Researcher: What surface does this nanobody cover on its target, the chitin-binding type-2 domain-containing protein from Ixodidae ticks?

Modeller: A largely hydrophobic face of beta strands, rich in aromatic side chains. All structures and outcomes here are computed, and none has been checked by experiment.

Researcher: The target sequence is: MLLYATLIFVGLLGLEPAQGVGNCPRRWGMYADEANCGKFYNCVDGKSFPFDCPEGLAYNERRGVCDWPDLVERCDAEAYLGFQCPEPTAYELQDFVNPPYAHPRDCAKHFVCVSTYYGKRLPRLLSCDEGTVFNPSTRTCDEPVNVPGCENYYGAQENPFNKGQTLRRQGR

The starting nanobody, numbered sequentially rather than by an antibody scheme, is: QVQLVETGGGLVQPGGSLRLSCTASGFISSIKYGTWYRQAPGKQRELVAVILIRSGLSNYTDSVRGRFTISRDNTKNMVYLQMNSLKPEDTAVYYCNVDTNDSWGQGTQVTVSS

Modelled complex:
């Protein structure tokens, strides 16, 4: 009963319990971070590899993709994006089914608001196509020259070779 | 179910570079992530890097972060490992794999010595 316990004690001093590092609830799979909607982990044989979704997206565990925050269970889209959708005015609704809103700090970004089945509107963060910025007067993405305060968003015009990349849109 | 072939290993001096290639074949239509492992003599096989096939997002173990880059070409069903600033400690047989696949290729030997 006796000396057998002593041998186990010596053996245990030489062994650490093998615990997976990080947030692996199972040895394999992809799992959302509990605190941050935009983070997830790939667990490979118990080892956790953290990842971030692209800006404005949240990890949808059920679908296995980065998705709109309003579609992610347990993600508070308003808190995560830092934007609360205002009630649209009657004037706005004459021109827009769903009026977009300028991002307060980034010329190239804007919010659209989507309705839930219970009537609340939740935000989605969008980016304008490269080379354009959001025009709050027209509520569309537009050339920077047309948007006061955003004219130089893509940098100075001092280098003519930077205007428009010479991207070859070749299939290969 | 997935067959893996690793190529691109060789002998290099410390500070040198190599690019490893991994070709996957078989039931590859639902692969979610690619991995690189390595096994040094007398040691267990260890993870090195992971890439999410659909998004292209990658991550690394601390011992290789900043020196190695995992990438993929989905049109060719290939995964790559660009290894820069190689150290003698990187000497190992390198293996790629995908998802939870339990078949291994022959691996490719990387030897870093002066």
């Amino acid at each position: 009963m006796l000396l057998y316990a002593t041998l186990i004690f010596v053996g245990l001093l030489g062994l650490e319990p093998a615990q997976g590092v990080g947030n692996c609830p199972r040895r394999w799979g992809m799992y959302a971070d509990e605190a941050n909607c935009g983070k997830f982990y790939n667990c490979v044989d118990g080892k956790s590899f953290p990842f971030d979704c692209p800006e404005g997206l949240a990890y949808n565990e059920r679908r296995g993709v980065c998705d709109w925050p309003d579609l992610v269970e347990r993600c508070d889209a308003e808190a995560y994006l830092g934007f609360q959708c205002p009630e649209p005015t009657a004037y706005e609704l004459q021109d827009f089914v769903n009026p977009p809103y300028a991002h307060p700090r980034d010329c190239a970004k804007h919010f659209v608001c989507v309705s839930t089945y219970y009537g609340k509107r939740l935000p989605r963060l969008l980016s304008c196509d490269e080379g354009t910025v959001f025009n709050p007067s027209t509520r569309t993405c537009d050339e920077p020259v047309n948007v006061p305060g955003c004219e130089n968003y893509y940098g100075a015009q001092e280098n003519p070779f930077n205007k428009g990349q010479t991207l070859r849109r070749q299939g290969r | 179910q997935v067959q893996l072939v690793e190529t691109g290993g060789g002998l290099v001096q410390p500070g040198g570079s190599l690019r490893l290639s991994c070709t996957a074949s078989g039931f590859i239509s639902s692969i979610k992530y690619g991995t690189w492992y390595r096994q040094a003599p007398g040691k267990q096989r260890e993870l090195v890097a992971v890439i999410l096939i659909r998004s292209g997002l990658s991550n690394y173990t601390d011992s290789v972060r900043g020196r190695f880059t995992i990438s993929r070409d989905n049109t060719k069903n290939m995964v790559y490992l660009q290894m820069n600033s190689l150290k003698p400690e990187d000497t190992a047989v390198y293996y790629c794999n995908v998802d939870t696949n339990d078949s291994w290729g022959q691996g490719t030997q990387v030897t870093v010595s002066s």

Each mutant builds on the template, the best design so far. Is Val50→Leu with Ser58→Gly, both in CDR2, worth pursuing?

Modeller: No, it is predicted to bind far worse. In the template, Val50 rests against the target's Phe49 and Phe51, while Ser58 only grazes Phe51. The mutant has no reliable docked position. Leucine may crowd the rings, or glycine may loosen the backbone.

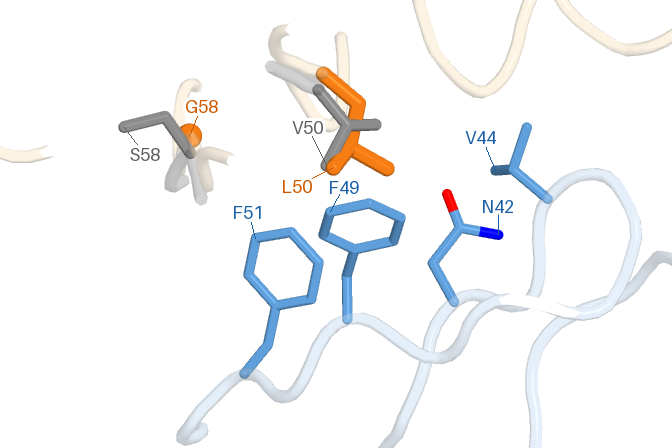
Val50→Leu and Ser58→Gly near target Asn42, Val44, Phe49 and Phe51, with old side chains gray, new ones orange and target residues blue. In every panel, a dashed line is a polar contact in that particular model; the description keeps to bonds found in a majority of the models.

Researcher: Suppose Arg54→Met were present in CDR2. Would this be a poorer binder?

Modeller: No, its predicted binding is about the same. Arg54 brushes the target's Val65, and methionine finds no lasting contact. The position seems to contribute little, so arginine stays.

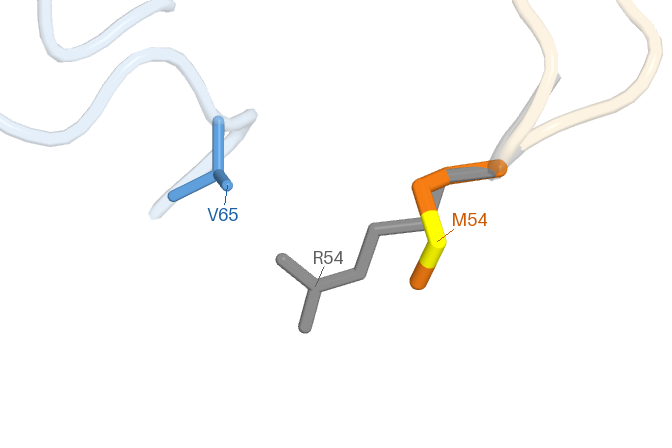
Arg54→Met beside target Val65.

Researcher: Should Leu52→Ile in CDR2 with Thr100→Ala in CDR3 be avoided?

Modeller: No, the pair boosts predicted binding. Ile52 keeps leucine's contacts with the target's Phe40, Asn42 and Phe51 and adds Met30, which the binder's Lys32 now meets too. Ala100 lies against the target's Trp28, as threonine did. Isoleucine's branching may fit this hydrophobic patch better, though either mutation could be responsible. Both enter the template.

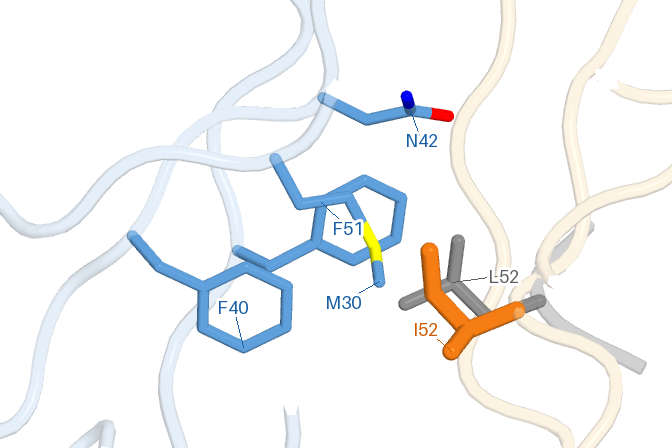
Leu52→Ile among target Met30, Phe40, Asn42 and Phe51.

Researcher: Is Lys32→Ile in CDR1 with Leu57→Pro in CDR2 worth pursuing?

Modeller: No, predicted binding falls sharply. The template's Lys32 leans on the target's Met30, and Leu57 covers Phe40 and Phe51, but the mutant cannot be placed with confidence. Proline shortens the reach and constrains the backbone, which may be the trouble, although Ile32 could contribute.

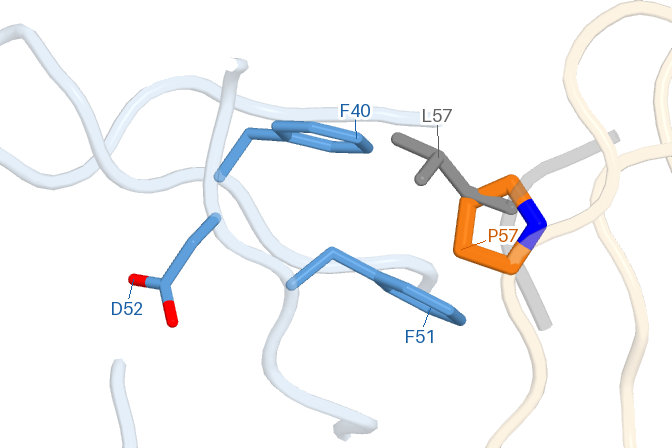
Leu57→Pro near target Phe40, Phe51 and Asp52.

Researcher: Suppose we had Thr35→Ser in CDR1 and Ser58→Phe in CDR2. Would binding suffer?

Modeller: Yes, severely, in the prediction. Thr35 touches the target's Val44, and serine, a methyl group smaller, loses that contact. Phe58 only skims Phe51, as serine did, so its ring adds little packing. Either change could account for the drop.

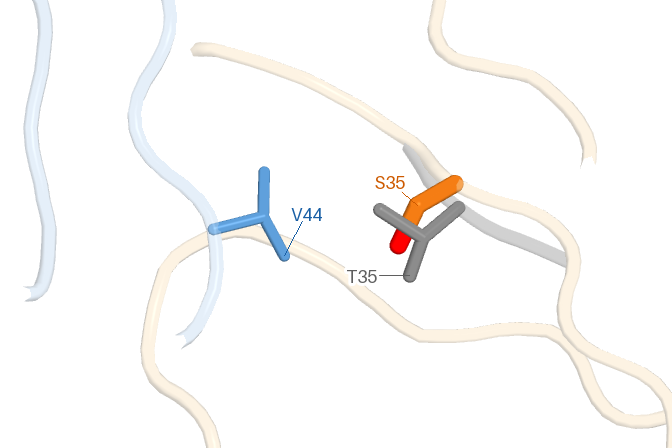
Thr35→Ser beside target Val44.

Researcher: Should Ile52→Val with Ser58→Arg, both in CDR2, be avoided?

Modeller: Yes, predicted binding drops steeply, and no dependable arrangement emerges. Valine may be too short to span the target's Met30, Phe40, Asn42 and Phe51 as Ile52 does. Arginine also brings bulk and charge to a position bordering Phe51, so the cause is unresolved.

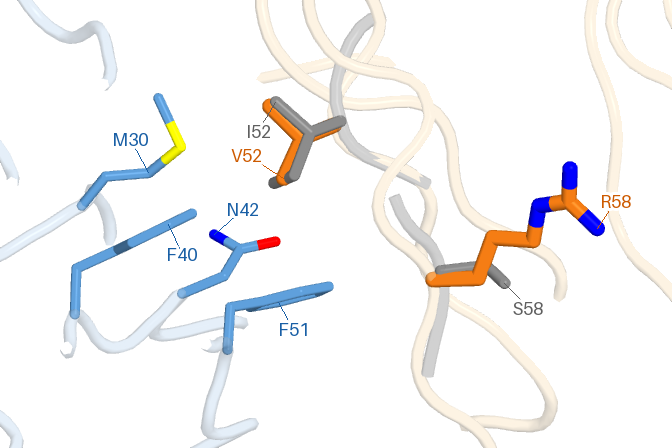
Ile52→Val and Ser58→Arg laid onto the template's pose, with target Met30, Phe40, Asn42 and Phe51.

Researcher: Is Tyr33→Pro in CDR1 with Ala100→Leu in CDR3 worth pursuing?

Modeller: No, it is expected to bind far worse. Tyr33 lies over the target's Asn42 and Val44, and Ala100 against Trp28, whereas the mutant's docking is uncertain. Proline removes a backbone hydrogen-bond donor and might distort CDR1, but its effect can't be separated from leucine's.

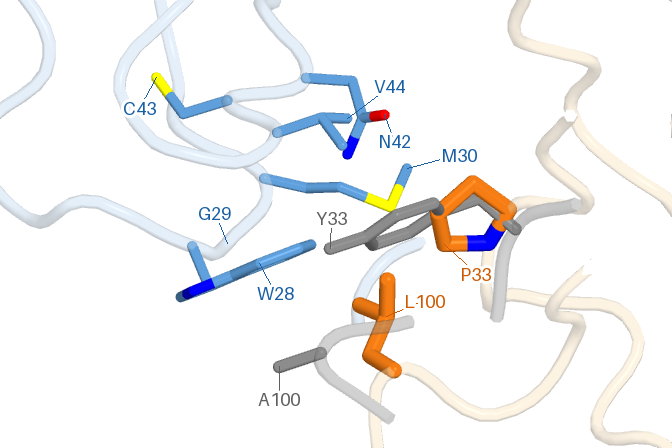
Tyr33→Pro and Ala100→Leu near target Trp28, Met30, Asn42 and Val44.

Researcher: Suppose Asn59→Asp were present in CDR2. Would that make a poorer binder?

Modeller: Yes, a far poorer one by prediction. Asn59 sits against the target's Phe49 and Phe51 and hydrogen-bonds to the backbone of Pro50. Aspartate keeps the ring contacts but loses the bond. Proline's backbone offers only a carbonyl acceptor, to which asparagine can donate and charged aspartate cannot. In the binder's framework, Leu47 also loses the target's Lys47, and Thr61 loses Phe49.

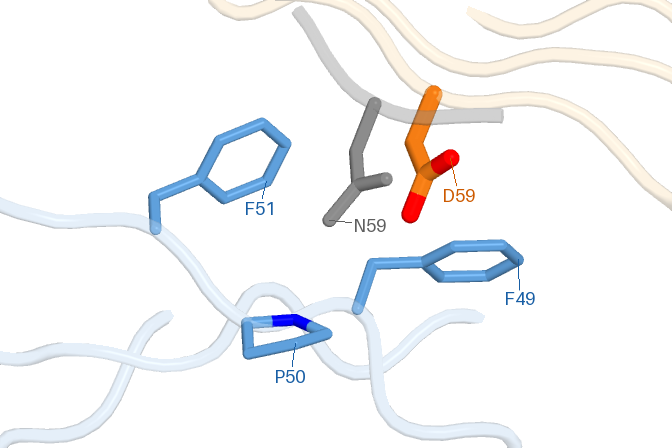
Asn59→Asp beside target Phe49, Pro50 and Phe51.

Researcher: Should Tyr33→Thr in CDR1 with Asn59→Ser in CDR2 be avoided?

Modeller: Yes, predicted binding drops. Ser59 preserves both ring contacts and the bond to the target's Pro50. Thr33, however, only brushes Met30 and Asn42, where tyrosine covered Asn42 and Val44. The binder's Val50 gains Val44, while Lys32 loses Met30. Thinner contact from CDR1 may explain the decline, though serine isn't cleared.

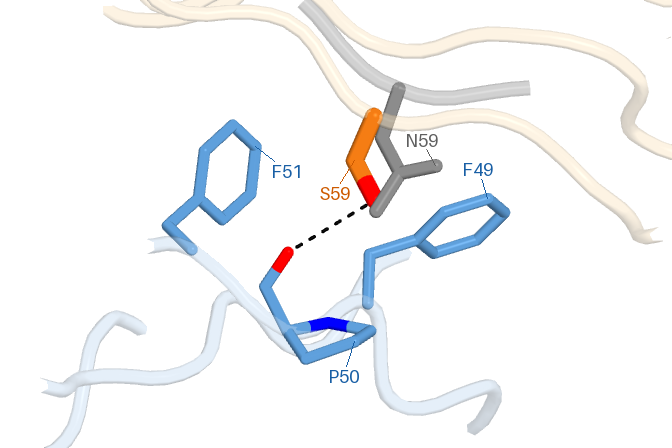
Asn59→Ser beside target Phe49, Pro50 and Phe51.

Researcher: Is the CDR2 mutant Leu57→Met worth pursuing?

Modeller: Yes, it is predicted to bind better. Methionine meets the same target residues as leucine, Phe40 and Phe51, so the contacts alone don't explain the gain. Its flexible, sulfur-containing chain may settle more closely against the rings. Met57 joins the template.

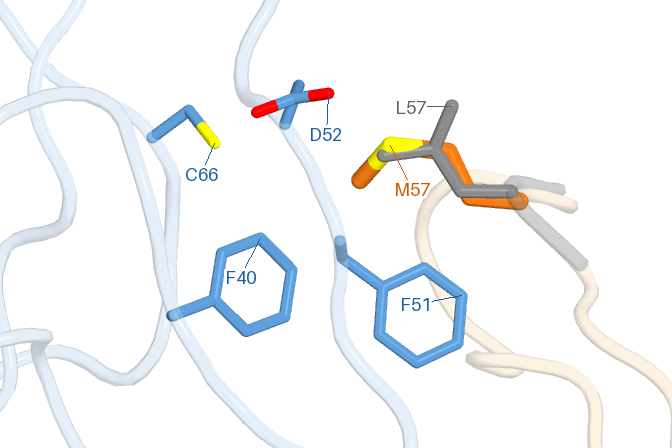
Leu57→Met near target Phe40, Phe51, Asp52 and Cys66.

Researcher: Suppose Val50→Leu were now added to CDR2 alone. Would binding weaken?

Modeller: Yes, greatly, according to the prediction. Leucine keeps the target's Phe49 and Phe51 and adds Asn42. Elsewhere, though, the binder's Lys32 loses Met30, Thr35 loses Val44, and Leu47 loses Lys47. The larger side chain probably props the surfaces apart, which could also explain its earlier result with Gly58.

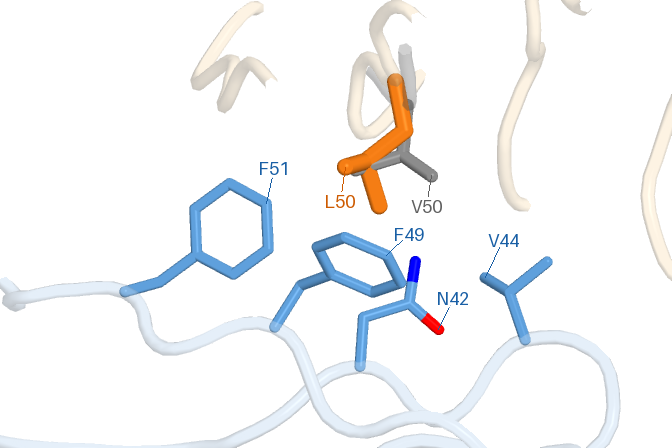
Val50→Leu among target Asn42, Val44, Phe49 and Phe51.

Researcher: Should Tyr33→Asn in CDR1 with Ala100→Trp in CDR3 be avoided?

Modeller: No, predicted binding improves. Asn33 trades tyrosine's packing for a hydrogen bond to the target's Asn42, and Trp100 offers Trp28 a broad aromatic surface in place of a methyl group. The binder seems to resettle: its framework Tyr37 hydrogen-bonds to Asp45, Val50 gains Val44, and Thr61 gains Lys47. Meanwhile Lys32, Thr35 and Leu47 ease away from the target's Met30, Val44 and Lys47, respectively. Neither mutation can take sole credit, and both enter the template.

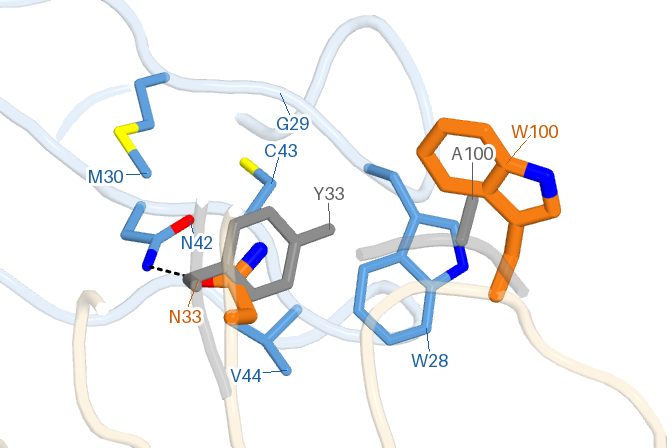
Tyr33→Asn and Ala100→Trp near target Trp28, Met30, Asn42 and Val44.

Researcher: Is Asn59→Thr in CDR2 worth pursuing?

Modeller: No, modelled binding is far worse. Threonine still touches the target's Phe49 and Phe51, but the bond to Pro50 disappears, and the binder's Thr61 loses Lys47 and Phe49. Serine made that bond in an earlier mutant, so threonine's branch may keep its hydroxyl from lining up.

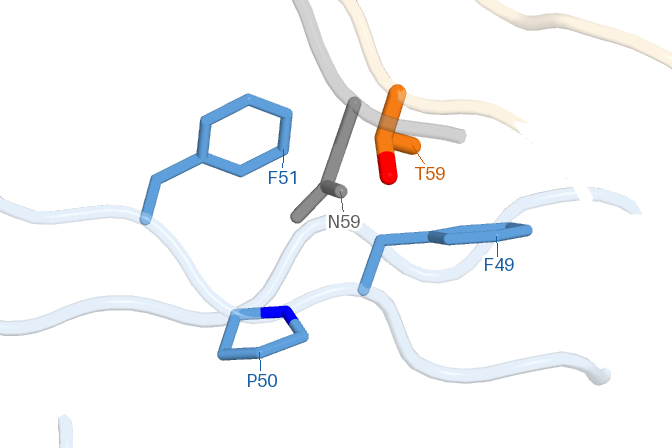
Asn59→Thr beside target Phe49, Pro50 and Phe51.

Researcher: Suppose CDR1 carried Lys32→Thr and Thr35→Asp. Would this be a poorer binder?

Modeller: Yes, it is predicted to be much poorer, with no trustworthy docking. In the template, Lys32 and Thr35 only graze the target's Met30 and Val44, so lost packing explains little. Burying aspartate's charge beside Val44 could be costly, though Thr32 may also matter.

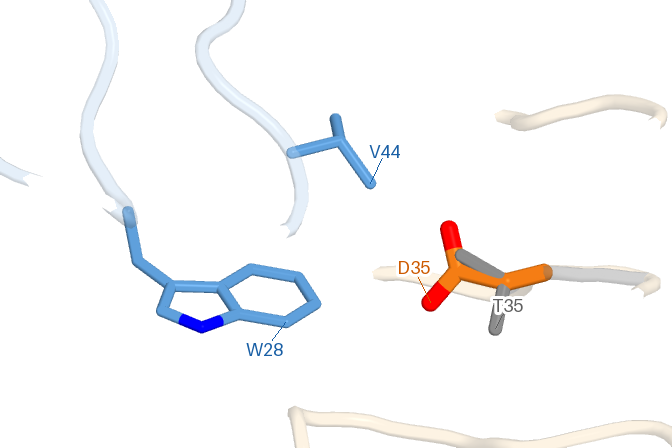
Thr35→Asp laid onto the template's pose, with target Trp28 and Val44.

Researcher: Should Val50→Asn with Ser58→Met, both in CDR2, be avoided?

Modeller: Yes, predicted binding plunges, and the mutant finds no convincing position. Val50 nestles against the target's Val44 and Phe49, where a polar amide would probably lack partners. Methionine adds bulk where Ser58 skims Phi51's ring. Since position 58 never changes alone, its share is unknown.

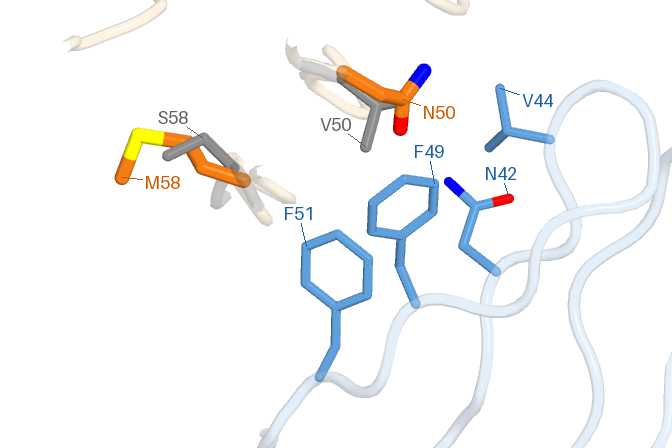
Val50→Asn and Ser58→Met laid onto the template's pose, with target Asn42, Val44, Phe49 and Phe51.

Researcher: Which design comes out best overall?

Modeller: The one carrying Tyr33→Asn, Leu52→Ile, Leu57→Met and, by way of alanine, Thr100→Trp. It is predicted to bind far better than the start, with a confidently modelled interface.

Its sequence is: QVQLVETGGGLVQPGGSLRLSCTASGFISSIKNGTWYRQAPGKQRELVAVIIIRSGMSNYTDSVRGRFTISRDNTKNMVYLQMNSLKPEDTAVYYCNVDWNDSWGQGTQVTVSS

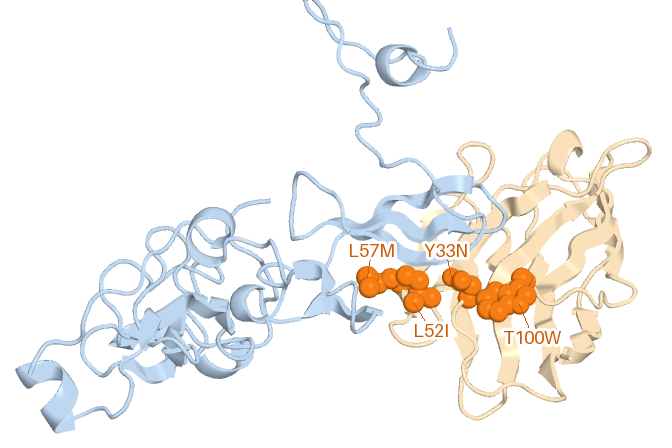
The final complex, with the target pale blue, the binder pale orange and side chains that differ from the start as orange spheres.

Researcher: So what does this target want from a binder?

Modeller: The predictions favor closely fitted hydrophobic side chains over its aromatic strands: compact Val50 against the target's Val44 and Phe49, Ile52 across Met30, Phe40 and Phi51, and flexible Met57 on Phe40 and Phe51. The binder's framework Leu47 and Thr61 add cover around Phe49.

They also favor a well-aimed hydrogen-bond donor at binder position 59, preferably asparagine, for the backbone of the target's Pro50. Asn33 and Trp100 are favored as a pair, meeting the target's Asn42 and Trp28, with Tyr37 bonding to Asp45. The binder's Arg54 looks less important and sits close to the like charge of the target's Arg63.

The clearest things to avoid are leucine at binder position 50 and aspartate or threonine at 59. Prolines at 33 or 57, valine at 52, asparagine at 50 and replacements for Lys32, Thr35 or Ser58 are also disfavored, though less certainly, because those predictions come from paired mutations.